The starting design was an antibody Fv that sat across helices, strands and a loop of its target, a DUF4288 domain-containing protein from Actinomycetota. All structures and binding outcomes described here were computed, and none was measured. Residues are numbered sequentially along each chain.

Target: MSALSASVYRVTVRGRFRNLTEQAQRYLAGAQAEHDIFRSAYTEEGTFTYDERIQFFNLRYEVRAVDAAAAEATGQSEAELFLRTMGFGYDRLTVQVVDVSAIWDDVERRR

Starting design: VH: QITLKESGPTLVKPTQTLTLTCTFSGFSASSPFVILSWIRQPPGKALEWLASIFGFFFTEYNPSLKSRLTVTKDTSKNQVVLTMTNMDPVDTATYYCARSRLRGFDYWGQGTLVTVSS VL: DIQMTQSPSSLSTSVGDRVTITCRASQDISDRLAWYQQKPGKAPKLLIYDASKLQSGVASRFSGSGSGTDFTFTISSLQPEDVATYFCQQYDNFQWTFGQGTKLEIK

Heavy-chain F33 reached a largely nonpolar patch around target F48, L59 and F82, while the phenylalanines of CDR-H2 spread over the helical surface around target Y27 and M86. Heavy-chain L102 lay against target L81, F82 and T85. Salt bridges flanked it, joining heavy-chain R103 to target E78 and light-chain D92 to target R84.

In trial 1, heavy-chain F33L and I35V lowered predicted affinity. The leucine stayed in the nonpolar patch, gaining target Y61 but losing E45 and F48, and the valine gave up a marginal contact with target T85. Heavy-chain S31 also lost its hydrogen bond to target E45. Neither mutation could be blamed alone, and the starting design was retained.

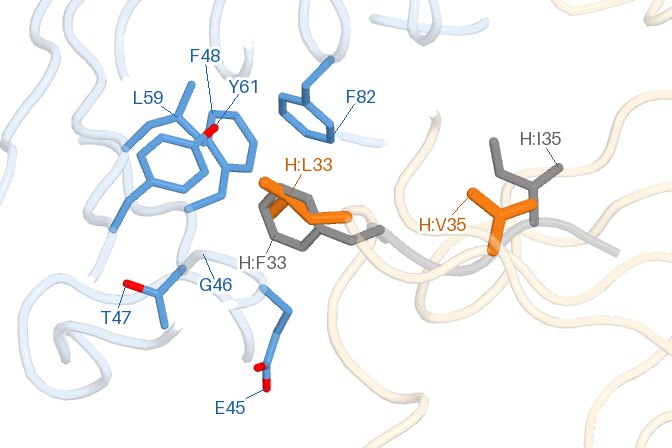
Heavy-chain F33L and I35V near target F48, Y61 and F82, with old side chains gray, new ones orange and target residues blue. Here and below, any dashes link polar atoms that lie close in one sampled model; the discussion ignores those that don't recur across predictions.

Trial 2 combined heavy-chain L102F with light-chain R32Y and F94R, and was predicted to bind more tightly. The phenylalanine kept the leucine's contacts and extended to target M86. Light-chain Y32 lay against target L81, giving up a salt bridge to target E80 but removing a positive charge near target R84. Light-chain R94 donated hydrogen bonds to the backbone of target T85 and M86, which a phenyl ring cannot do. Any of these changes may have helped, and all were carried forward in the best design so far.

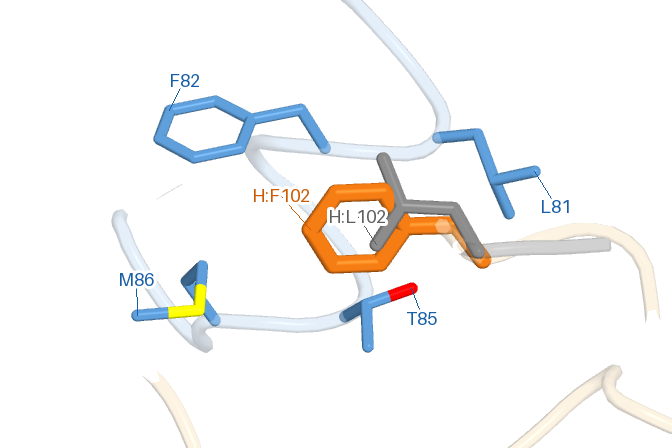
Heavy-chain L102F beside target L81, F82, T85 and M86.

In trial 3, heavy-chain G55Y and F56L were together predicted to be neutral. The tyrosine took over the contacts with target Y27 and E34 from heavy-chain F56, adding a hydrogen bond to the glutamate, while the leucine met target A31. One aromatic ring apparently stood in for another, and the pair was not kept.

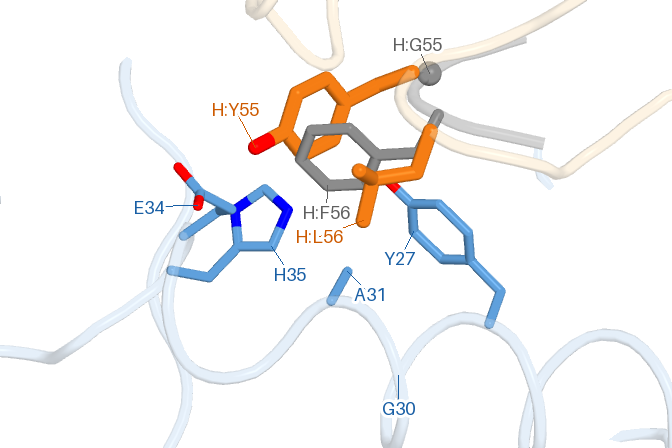
Heavy-chain G55Y and F56L near target Y27, A31 and E34.

With heavy-chain R103G and light-chain D92I in trial 4, predicted affinity was far lower. Glycine surrendered the arginine's salt bridge to target E78 and hydrogen bonds to target S77. Isoleucine still touched target R84 but could not pair with its charge. Losing both salt bridges along this helix was the likely cause.

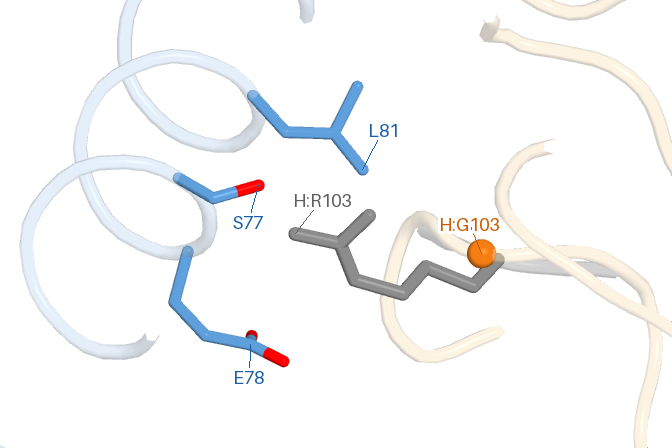
Heavy-chain R103G beside target S77, E78 and L81.

Trial 5 introduced heavy-chain P32I, F58S and R103Y, and the modelled interface deteriorated sharply. The original residues had engaged target H35, Y27 and E78, respectively, among others. The variant could not be placed reliably, so no new contacts were available to explain the result.

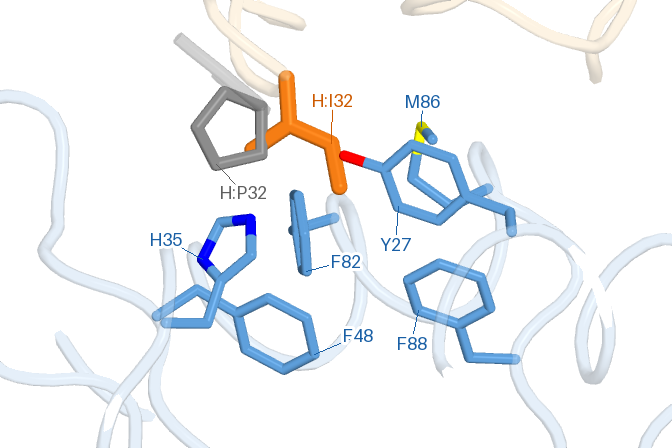
Heavy-chain P32I with target Y27, H35, F48 and F82.

In trial 6, heavy-chain F54S and light-chain Y91W were predicted to weaken binding. The phenylalanine had covered target T85 and M86, whereas the small, polar serine only grazed M86. The tryptophan, like the tyrosine before it, made little contact and probably offered little compensation.

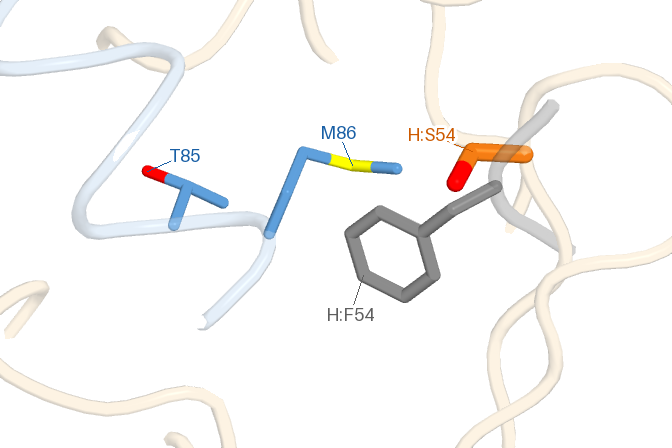
Heavy-chain F54S near target T85 and M86.

Heavy-chain F54Y, G55I and F57G, in trial 7, were predicted to be deleterious. Glycine removed a ring that had rested on target R26, Y27 and G30, and the tyrosine held target M86 but not T85. The isoleucine hardly reached target Y27, so the helix probably remained less well covered.

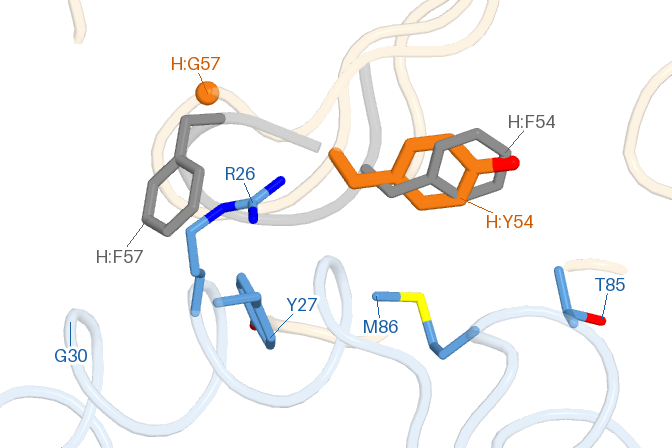
Heavy-chain F54Y and F57G with target R26, Y27, G30, T85 and M86.

Trial 8, with heavy-chain F33L, F58I and R101G, gave lower predicted affinity. The leucine lost target F48, the isoleucine lost target Q23 and M86, and the glycine lost the arginine's hydrogen bond to the backbone of target E45. Smaller side chains thus thinned the interface in separate places.

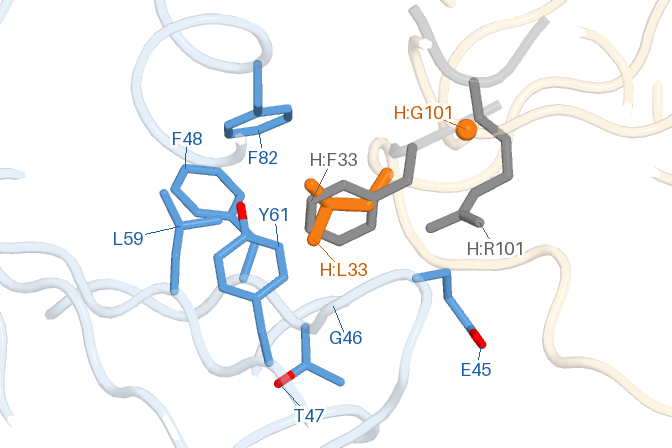
Heavy-chain F33L and R101G near target E45, F48, L59 and F82.

In trial 9, the design bearing heavy-chain F58T and light-chain R94V was predicted to bind more weakly. Threonine only brushed target Q23 and Y27, where the phenylalanine had fitted closely. Valine stayed against target T85 but had no side-chain donor to replace the arginine's hydrogen bonds to the target backbone.

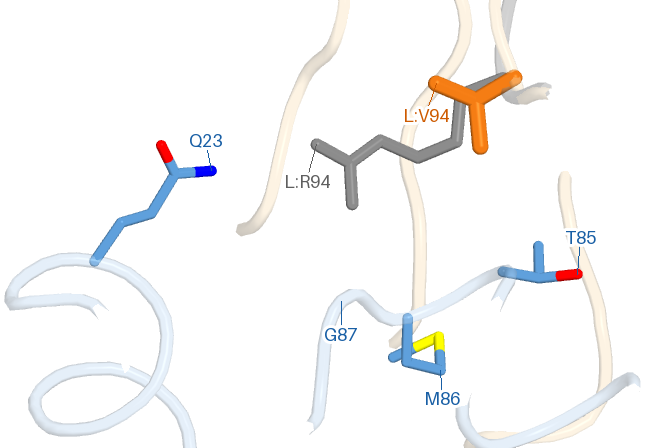
Light-chain R94V beside target Q23, T85, M86 and G87.

Trial 10 paired heavy-chain R101Y with R103N, and predicted affinity fell steeply. The arginines had engaged the backbone of target E45 and the side chain of target E78. Removing positive charge from these acidic surroundings may have been responsible, although the new pose was too uncertain to interpret.

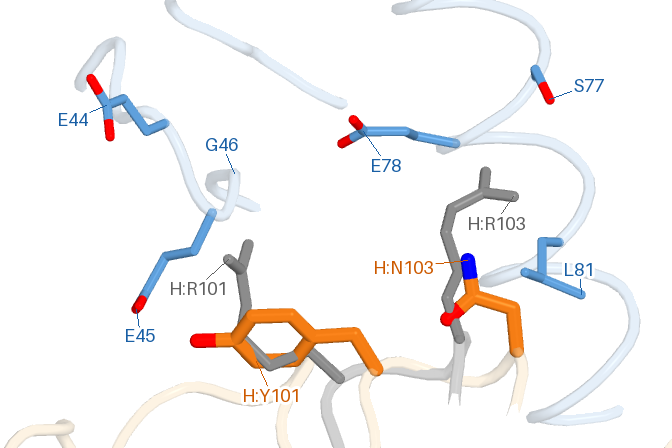
Heavy-chain R101Y and R103N with target E44, E45, S77 and E78.

In trial 11, heavy-chain P32A with light-chain D92Y and R94F was predicted to be strongly deleterious. Alanine kept target F82 but lost H35. On the light chain, the aromatic replacements abolished the salt bridge to target R84 and the hydrogen bonds to target T85 and M86, suggesting that bulk was a poor substitute for polar pairing there.

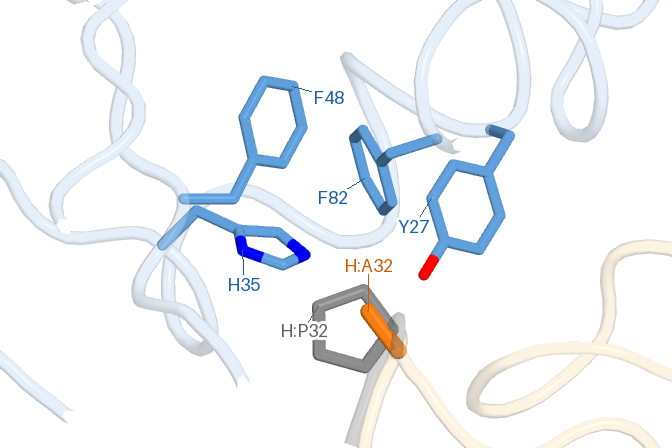
Heavy-chain P32A near target H35 and F82.

With heavy-chain F102W and light-chain R94H in trial 12, the modelled interface deteriorated greatly. No dependable pose emerged, leaving the cause open. Tryptophan may have been too large for the site between target L81 and M86, or histidine too short to reach the backbone that arginine had bound.

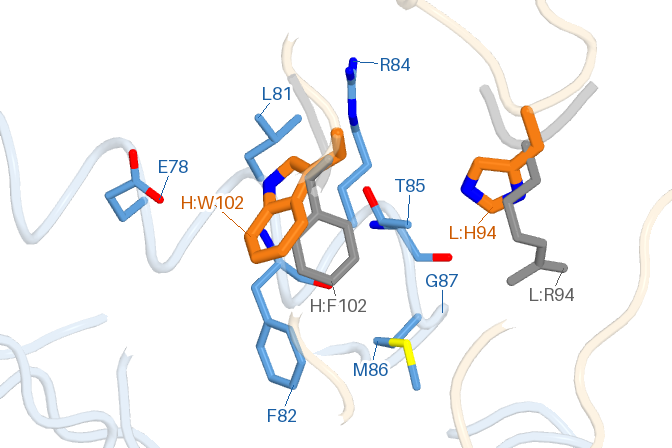
Heavy-chain F102W and light-chain R94H with target L81, F82, T85 and M86.

Trial 13 brought heavy-chain P32E, R101N and R103Y, and predicted affinity was lower. The glutamate formed hydrogen bonds to target Y27 and H35. However, the asparagine lost target E45, and the tyrosine offered target E78 a hydrogen bond in place of a salt bridge. The new bonds apparently did not make up for the arginines.

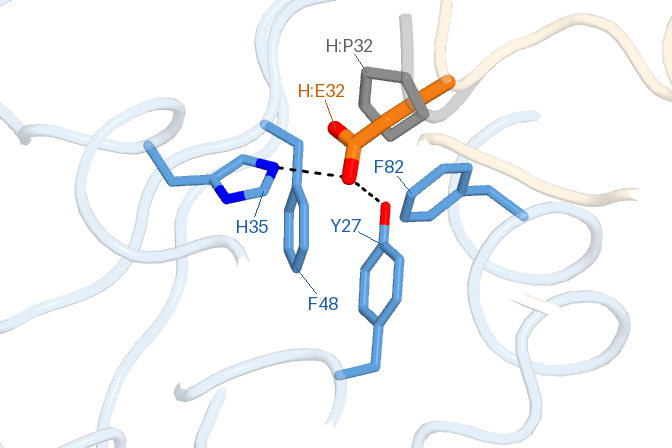
Heavy-chain P32E beside target Y27 and H35.

In trial 14, heavy-chain F33L and light-chain D31N raised predicted affinity above that of the trial 2 design, until then the best design so far. The branched leucine kept all the phenylalanine's partners, including target F48, and added Y61, while heavy-chain V34 met target E45. Light-chain position 31 had no stable contact before or after, though removing its charge could have acted indirectly. In trials 1 and 8, F33L had come with other mutations and lost target F48, so its value seemed to depend on context. Both mutations were carried forward.

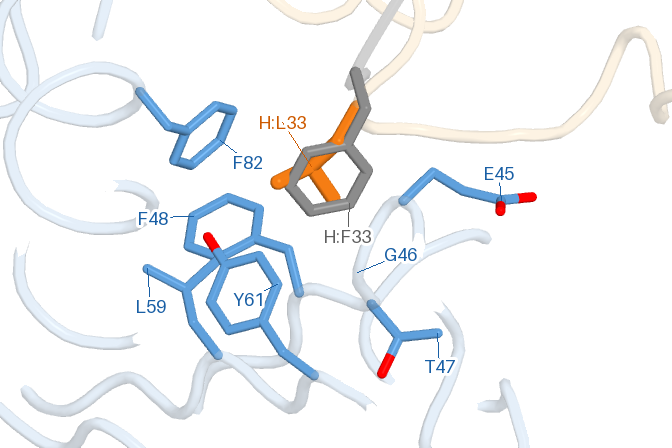
Heavy-chain F33L among target F48, L59, Y61 and F82.

Trial 15 added heavy-chain A29I and F58P to this design and was predicted to weaken binding. Heavy-chain position 29 remained out of contact, while the proline kept target Y27 but lost Q23 and M86. The backbone hydrogen bond from heavy-chain F56 to target Y27 also disappeared, perhaps because proline reshaped the loop.

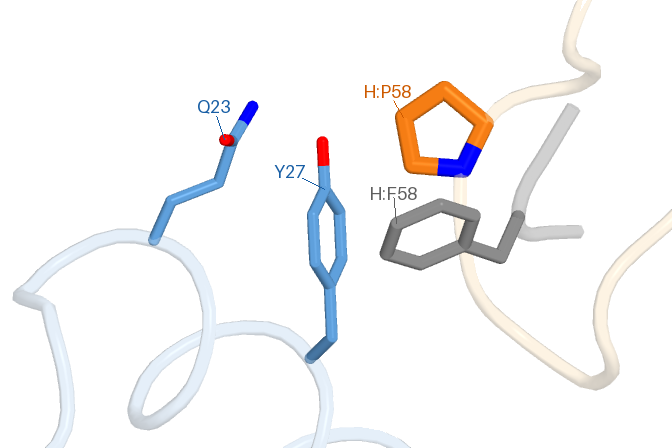
Heavy-chain F58P near target Q23 and Y27, with the old binder laid onto the new pose.

In trial 16, heavy-chain G55N and F102V were predicted to be deleterious. Valine touched target L81 and T85 but fell short of F82 and M86, which the ring had reached. Asparagine made no lasting contact, and replacing the flexible glycine may have disturbed CDR-H2, where F56 again lost its hydrogen bond.

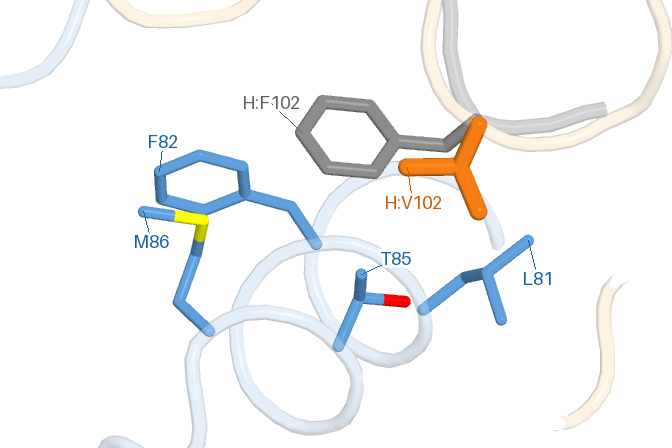
Heavy-chain F102V beside target L81, F82, T85 and M86.

Heavy-chain F102L and light-chain Y32K, in trial 17, lowered predicted affinity. The return to leucine cost the contact with target M86. Lysine kept target L81 but lost the tyrosine's contact with target R84, whose positive charge may also have repelled it.

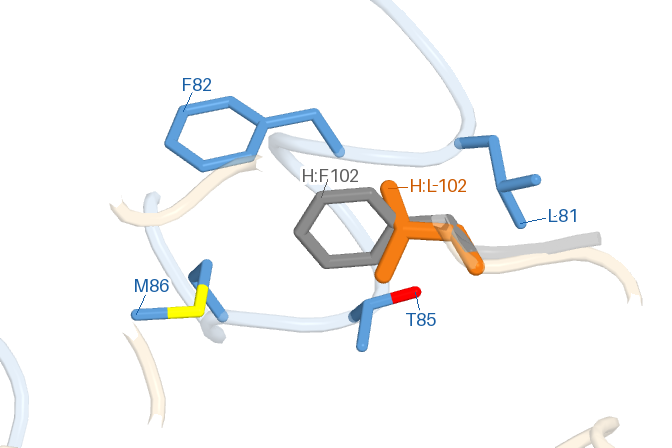
Heavy-chain F102L beside target L81, F82, T85 and M86.

In trial 18, the design with heavy-chain F54W and light-chain R94S was predicted to bind far more weakly. Tryptophan met target M86 just as phenylalanine had, whereas serine lost the hydrogen bonds to target Q23 and the T85 backbone. The missing arginine was the likelier cause, although CDR-H2 also lost contacts.

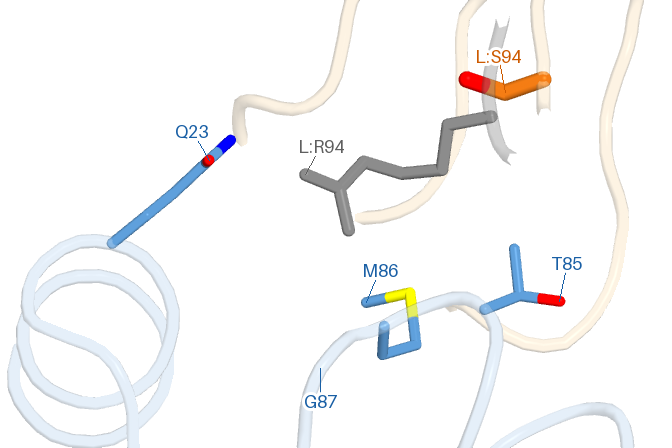
Light-chain R94S near target Q23, T85, M86 and G87.

The best design overall came from trial 14 and carried heavy-chain F33L and L102F with light-chain D31N, R32Y and F94R. Its interface was modelled with confidence, and it was predicted to bind far more tightly than the starting design.

Final design: VH: QITLKESGPTLVKPTQTLTLTCTFSGFSASSPLVILSWIRQPPGKALEWLASIFGFFFTEYNPSLKSRLTVTKDTSKNQVVLTMTNMDPVDTATYYCARSRFRGFDYWGQGTLVTVSS VL: DIQMTQSPSSLSTSVGDRVTITCRASQDISNYLAWYQQKPGKAPKLLIYDASKLQSGVASRFSGSGSGTDFTFTISSLQPEDVATYFCQQYDNRQWTFGQGTKLEIK

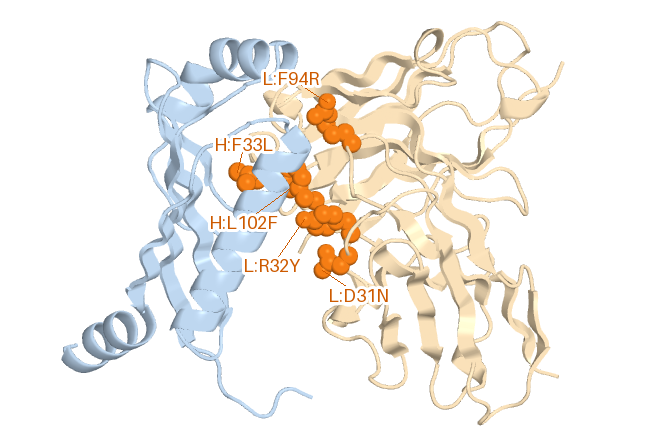
The final complex, with the target pale blue, the binder pale orange and side chains that differ from the start as orange spheres.

Although the mutations were always tested in groups, the predictions broadly favored a hydrophobic center bordered by matched charges. At the center, they preferred phenylalanine at heavy-chain 102, spanning target L81, F82, T85 and M86, and a nonpolar residue at heavy-chain 33 that kept contact with target F48. They also favored phenylalanines at heavy-chain 54, 57 and 58 over the surface around target Y27 and M86, and tyrosine over a positive residue at light-chain 32, beside target R84.

At the border, the predictions favored arginines at heavy-chain 101 and 103 for target E44, E45 and E78, aspartate at light-chain 92 for target R84, and arginine at light-chain 94 for the backbone around target T85. The changes they argued against were removing these charges, shrinking the central CDR-H2 and CDR-H3 rings to small side chains, and relying on extra aromatic bulk to replace a lost polar contact.